Substitutions in an antibody Fv modeled against a YCII-related protein

The surface covered by this antibody Fv belongs to a YCII-related domain-containing protein from Actinomycetes and comprises a helical stretch, an adjoining strand and nearby loops. The structures are models, so every binding effect drawn from them is a prediction rather than a measurement. Numbering runs sequentially along each chain.

Target sequence: MTARFAYFYLMGADTARIRSSARAHAEHWRTLALADYLGGPFGDRSGGLITFRADDVRDAERMVASDPFFLEGLLDSWTLKEWAVDGAPG

Starting design: VH: QVQLVQSGAEVKKPGSSVKVSCKTSGGTSLLYFINWVRQAPGQGPEWMGRVLLLVDYANYAQKFQGRITITADKSTSTAYMELSSLTSEDTAIYYCARGGEYGYLYILEYWGQGTLVTVSS VL: QSVLTQPPSASGTPGQRVTISCSGSSSNIGSYPVNWYQHLPGTAPKLLMSSNSNRPSGVPARFSGSKSGTSASLAISGLRSEDEADYYCASWDLSLNILVFGGGTKLTVL

Structure prediction before any mutation:
Amino acid sequence: MTARFAYFYLMGADTARIRSSARAHAEHWRTLALADYLGGPFGDRSGGLITFRADDVRDAERMVASDPFFLEGLLDSWTLKEWAVDGAPG
Amino acid sequence: QVQLVQSGAEVKKPGSSVKVSCKTSGGTSLLYFINWVRQAPGQGPEWMGRVLLLVDYANYAQKFQGRITITADKSTSTAYMELSSLTSEDTAIYYCARGGEYGYLYILEYWGQGTLVTVSS
Amino acid sequence: QSVLTQPPSASGTPGQRVTISCSGSSSNIGSYPVNWYQHLPGTAPKLLMSSNSNRPSGVPARFSGSKSGTSASLAISGLRSEDEADYYCASWDLSLNILVFGGGTKLTVL
């Protein structure tokens, strides 16, 4: 049985490097083909929210660590949490 | 309680290399960088680079590019900083440091005890 | 030679309020949060203030921080003898892609 995770992140101020890395960021998550995936940037583009299923927290952490935004140090802050769903996700 | 424990003091000759280790323990998340910061006598701290532990991916300050190598071994939770072509200007206390349990990438909440490297002939 | 500029020294008597300034540019303090470290010789640096004004657990309420434009300030009210230390500001720098520090301020309690 897999668990559900939520990855919330806020972008740093290096807009040029963020823009040049944005396609690789999107491709990273797309190629993982994760179950129950919902992800995207916030409307004001200050960061994003990515939710998905993974086998455990170590696996989820590896996925986040390999994201070009994280790897290149382009974030201001981030949070990764296992999301204990009480019923259907809303 | 996150802890960082560094290898002991070293005395080196000019032209040689030094490799300092930093073993981390405690905490629950593996999503962090280990940063390397040095402080020479009478000077402010100087950031040298960092490594993302889980994927062994390093970023270096341009000043040290070409003579620094920072690596990580996730199986032992240990980071290493190797500095080559040493001169007396490299005499300093070398610190490893990492962020807190929550992801604030530019905040160094936990520090190792420091490793004195003395470069003299 | 430090990217961030601090006064090299500051002093006060017990009970006074002391302010330590930190001046940077749009590429560092103007774009990224400022953090402050307290350094007692013979020990590791200690995170004193994070994200401009957040006080980490265990730091007395008499320490406060602020940022305006490209400058930051650390204030110590009710100065005590144990506050005698070196103080460093730090911020990420967008142009250099490094963490930059001030040269430090040696605080003496008279």

The first mutant combines heavy-chain L31M with light-chain N97Y. L31, in CDR-H1, nestles among target E61, V64, A65, F70, W78 and L80, while N97 grazes target D14 and R17. Against the starting design, its predicted binding is far worse. Y97 rests on R17, but M31 misses L80, and the backbone of heavy-chain L30 loses its hydrogen bond to target E61. Branched leucine may fit this largely hydrophobic site better, although either substitution could be responsible.

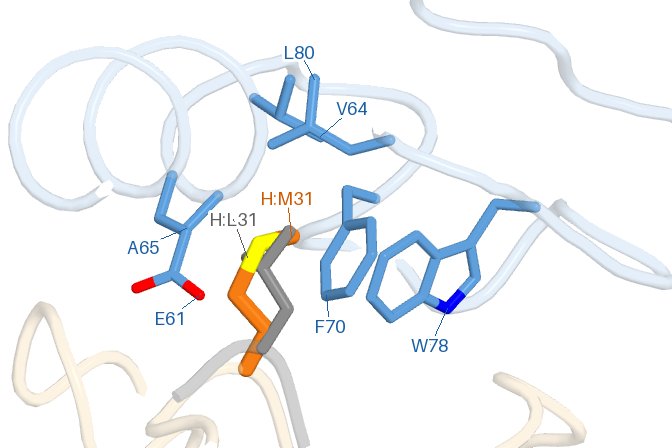
Heavy-chain L31M among target E61, V64, A65, F70, W78 and L80, with the old side chain gray, the new one orange and target residues blue. In every panel, a dashed line is a polar contact in that particular model; only those that persist from model to model count as bonds in the text.

Heavy-chain Y104K is paired with light-chain W92K. Y104, in CDR-H3, lies against target S77, and W92 has no stable contact. The pair makes the Fv a stronger predicted binder and is carried forward. K104 forms a salt bridge with target D76, K92 donates a hydrogen bond to the backbone of target G73, and heavy-chain Y106 now bonds to D76. Both lysines plausibly suit these oxygen acceptors, and their contributions cannot be separated.

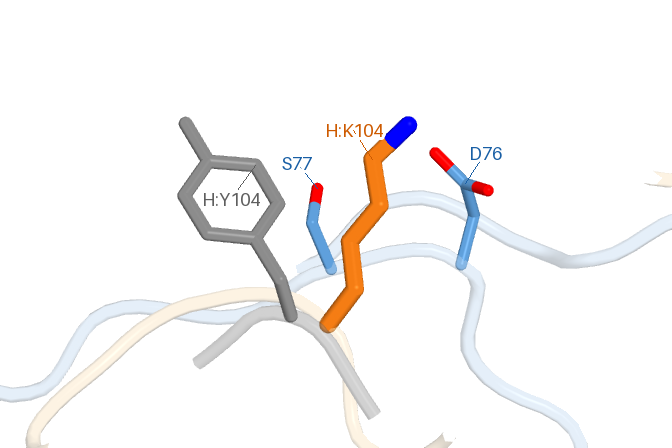
Heavy-chain Y104K beside target D76 and S77.

Heavy-chain S29A/Y106L replaces two hydrogen-bonding residues, S29 facing target E61 and Y106 facing target D76. Predicted binding falls relative to the best design so far. A29 only brushes target R58 and E61, and L106 has no lasting contact. Neither side chain can donate a hydrogen bond, which may account for the decline.

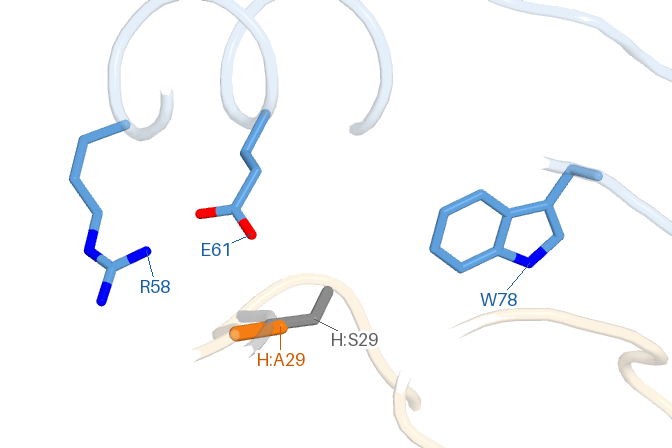
Heavy-chain S29A near target R58, E61 and W78.

Light-chain Y32M/S95R changes a CDR-L1 tyrosine resting on target A13 and a serine at the fringe of target R17. Compared with the best design so far, modeled binding is about equivalent, and the pair is not kept. M32 still covers A13 and R95 remains peripheral, although a few contacts elsewhere lapse. Methionine seems able to supply the nonpolar surface that A13 needs.

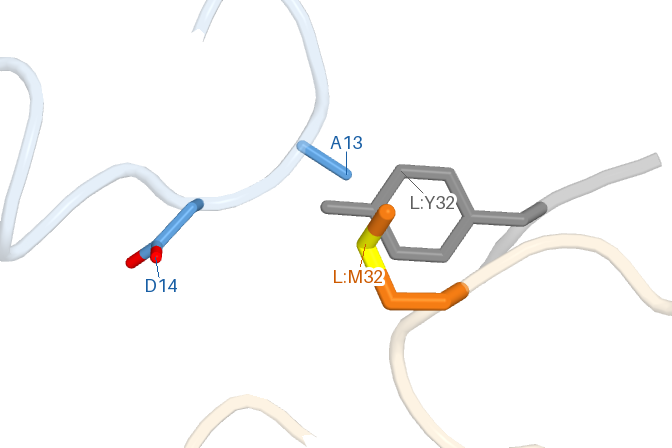
Light-chain Y32M near target A13 and D14.

Heavy-chain K104R with light-chain K92R exchanges the lysines that engage target D76 and G73. This leaves the Fv about equally good in prediction, and the lysines stay. R92 keeps the bond to G73, whereas R104 loses the salt bridge. Positive charge in this area may matter more than one particular ion pair.

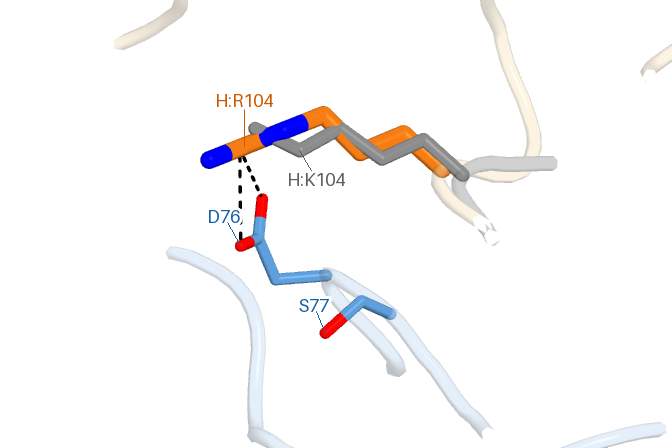
Heavy-chain K104R beside target D76 and S77.

Heavy-chain S29D with light-chain Y32H alters the hydrogen-bond partner of target E61 and the ring over target A13. Binding is predicted to be reduced. D29 loses its bond, H32 loses steady contact, and light-chain K92 lets go of target G73. An aspartate near E61 probably brings charge repulsion, but the histidine may share the cost.

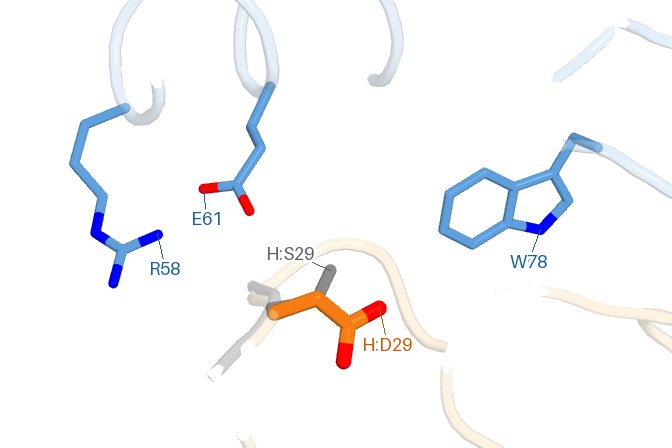
Heavy-chain S29D near target R58, E61 and W78.

Heavy-chain L30I is combined with light-chain K92Y. L30 leans on target R58 and bonds through its backbone to target E61, while K92 bonds to target G73. Set against the best design so far, the computed result is far worse. I30 retains R58, but both hydrogen bonds vanish, and new contacts to target K81 do not compensate. A beta-branched residue may distort CDR-H1, and tyrosine removes the charge at light-chain 92.

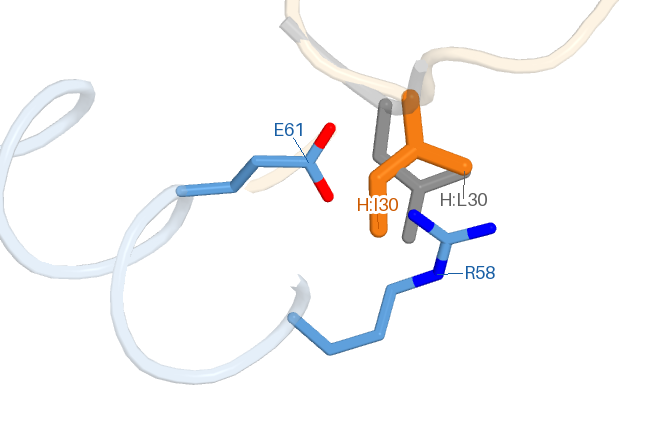
Heavy-chain L30I beside target R58 and E61.

Heavy-chain L30Y/G103V changes the same leucine and a glycine whose backbone bonds to target W78. The pair leaves predicted affinity roughly where it was and is not retained. Y30 preserves both contacts of leucine, suggesting room for a ring. V103 loses the bond to W78, perhaps offset by heavy-chain Y102 settling against target T79.

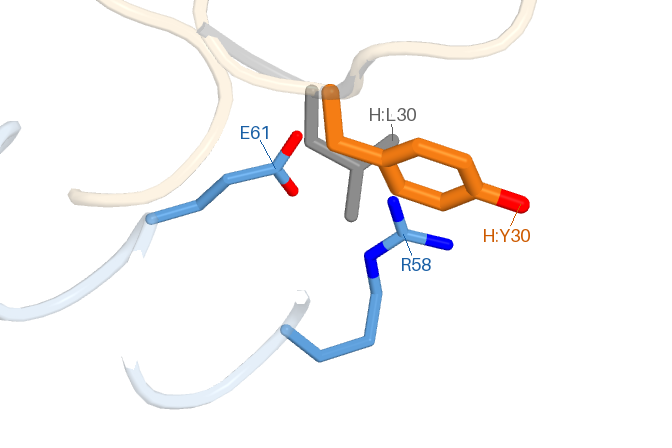
Heavy-chain L30Y beside target R58 and E61.

Heavy-chain G99T/Y106Q alters two CDR-H3 residues, a glycine with no stable target contact and the tyrosine bonded to target D76. Predicted binding improves, making this the best design so far. T99 has no steady contact here either, and Q106 only skims D76, so the contacts do not explain the gain. The tyrosine's bond appears dispensable, which shifts suspicion for the S29A/Y106L decline toward A29 or leucine itself.

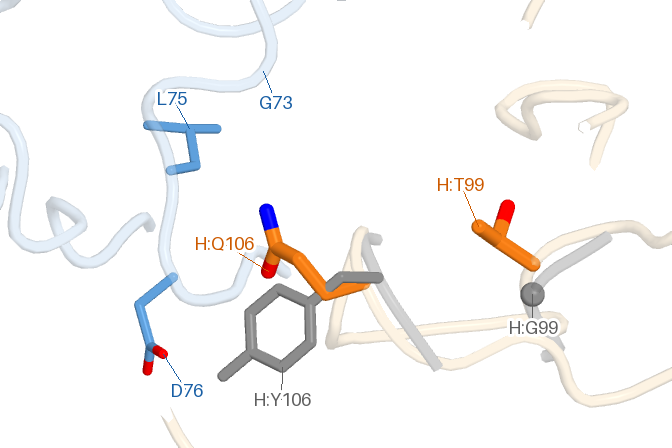
Heavy-chain G99T/Y106Q near target G73, L75 and D76.

Heavy-chain Y57L replaces a CDR-H2 tyrosine that lies across target L71 and E72 and hydrogen bonds to the latter. Relative to the best design so far, modeled binding is far worse. L57 touches only L71. Tyrosine probably suits this site because its ring covers the leucine while its hydroxyl reaches the glutamate.

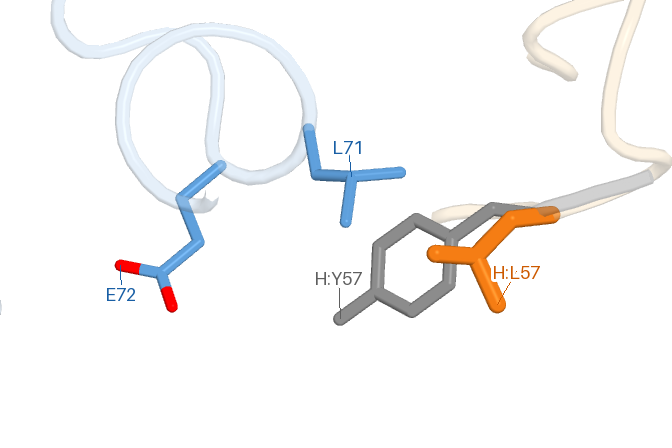
Heavy-chain Y57L beside target L71 and E72.

Light-chain Y32H, now on its own, changes the ring resting on target A13. It leaves the Fv a weaker predicted binder. H32 still touches A13, so no lost contact explains this. Histidine is more polar than tyrosine or methionine and may cover the alanine less favorably.

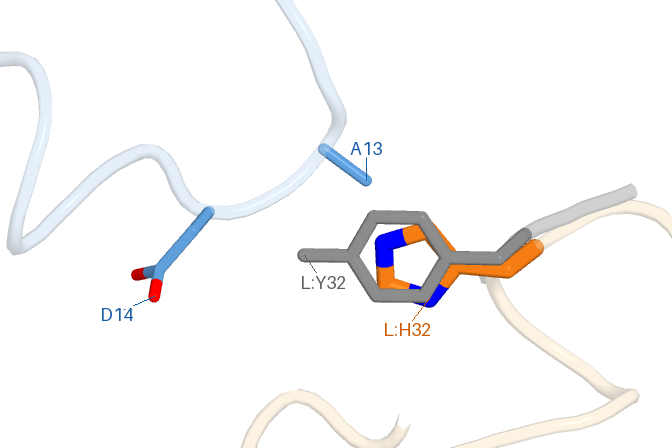
Light-chain Y32H near target A13 and D14.

Heavy-chain V55F accompanies light-chain Y32H, at positions touching target A65 and A13, respectively. Predicted binding drops sharply, further than with Y32H alone. H32 keeps its contact and F55 spreads over target R62, A65 and S66, but heavy-chain Y57 disengages from target E72. The bulky ring likely pushes CDR-H2 out of position on the helix.

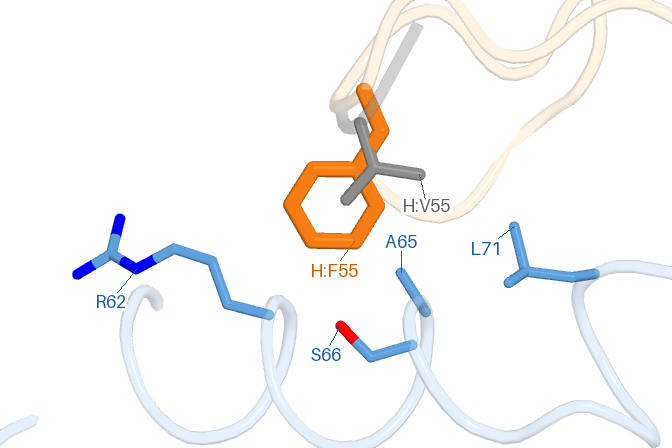
Heavy-chain V55F near target R62, A65, S66 and L71.

Heavy-chain Y57W with light-chain N97S replaces the tyrosine on target L71 and E72 and an asparagine that grazes target R17. Next to the best design so far, computed binding is far poorer. S97 gains a hydrogen bond to R17, but W57 keeps only L71. The resemblance to Y57L suggests that a ring cannot make up for losing E72.

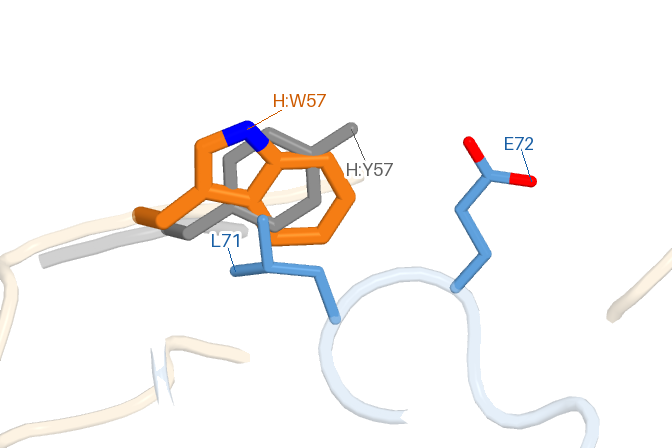
Heavy-chain Y57W beside target L71 and E72.

Heavy-chain L30Y is paired with light-chain L94W. L30 engages target R58 and E61, and L94, in CDR-L3, rests on target D14. The combination yields a weaker binder in the model. Y30 preserves its contacts, and W94 adds target A13 and a backbone bond to target R17, so the contacts leave the decline unexplained. Because L30Y was tolerated in another pair, tryptophan is the likelier cause.

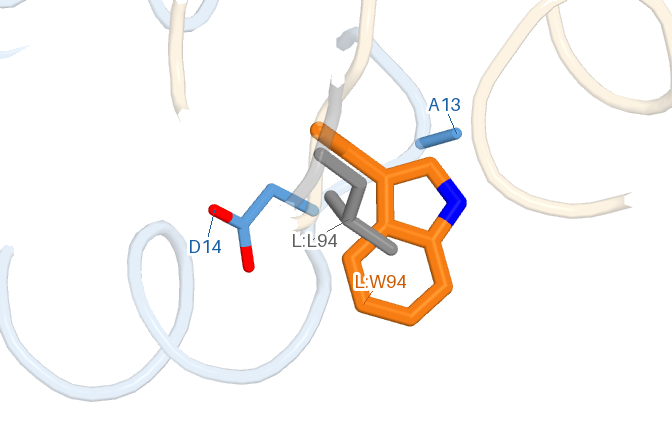
Light-chain L94W near target A13 and D14.

Heavy-chain L52A shortens a CDR-H2 leucine that presses against target A65, F70 and L71. Binding is predicted to improve, and the substitution is carried forward. A52 merely brushes F70, but heavy-chain L31 gains contact with target L80 and a backbone bond to target W78. Heavy-chain F33 also reaches W78, while heavy-chain G103 loses its bond there. Removing bulk may let CDR-H1 seat more closely.

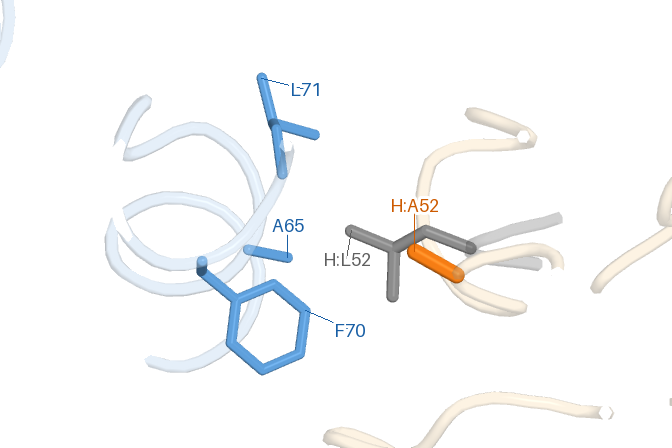
Heavy-chain L52A near target A65, F70 and L71.

Heavy-chain L31F enlarges the leucine surrounded by target E61, V64, A65, F70, W78 and L80. Compared with the best design so far, its predicted binding is far worse. F31 loses L80 and the backbone bond to W78, and heavy-chain L30 comes away from target R58 and E61. As with methionine, the site seems to demand the shape of leucine, beyond hydrophobicity alone.

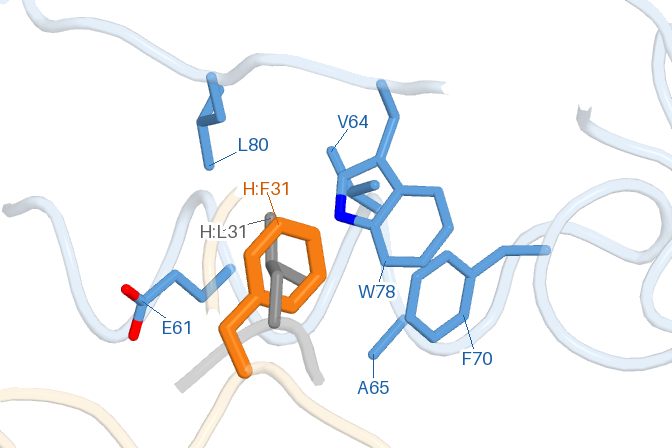
Heavy-chain L31F among target E61, V64, A65, F70, W78 and L80.

The best design overall carries heavy-chain L52A/G99T/Y104K/Y106Q and light-chain W92K. It is predicted to bind far better than the starting design, with a confidently modeled interface in which heavy-chain T99 now touches target W78 and heavy-chain G103 again bonds to it.

Final design: VH: QVQLVQSGAEVKKPGSSVKVSCKTSGGTSLLYFINWVRQAPGQGPEWMGRVALLVDYANYAQKFQGRITITADKSTSTAYMELSSLTSEDTAIYYCARTGEYGKLQILEYWGQGTLVTVSS VL: QSVLTQPPSASGTPGQRVTISCSGSSSNIGSYPVNWYQHLPGTAPKLLMSSNSNRPSGVPARFSGSKSGTSASLAISGLRSEDEADYYCASKDLSLNILVFGGGTKLTVL

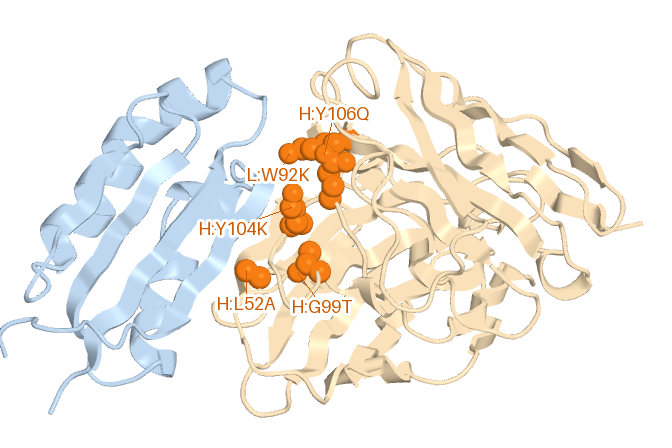
The final complex, with the target pale blue, the binder pale orange and side chains that differ from the start as orange spheres.

For this target, the predictions favor leucine at heavy-chain 31, in the hydrophobic site around target F70, W78 and L80, and tyrosine at heavy-chain 57, spanning target L71 and E72. Compact side chains suit the helical face, with alanine at heavy-chain 52 and valine at 55. Positive residues at heavy-chain 104 and light-chain 92 are favored as a pair near target D76 and G73, as is the heavy-chain T99/Q106 combination. Tyrosine, or perhaps methionine, at light-chain 32 covers target A13. The models argue against phenylalanine at heavy-chain 31 or 55, histidine at light-chain 32, and substitutions that cost heavy-chain 57 its bond to E72 or heavy-chain 30 its backbone bond to target E61. With less certainty, they also disfavor aspartate at heavy-chain 29 and tryptophan at light-chain 94. Extra contacts made by a larger side chain are no assurance of better predicted binding.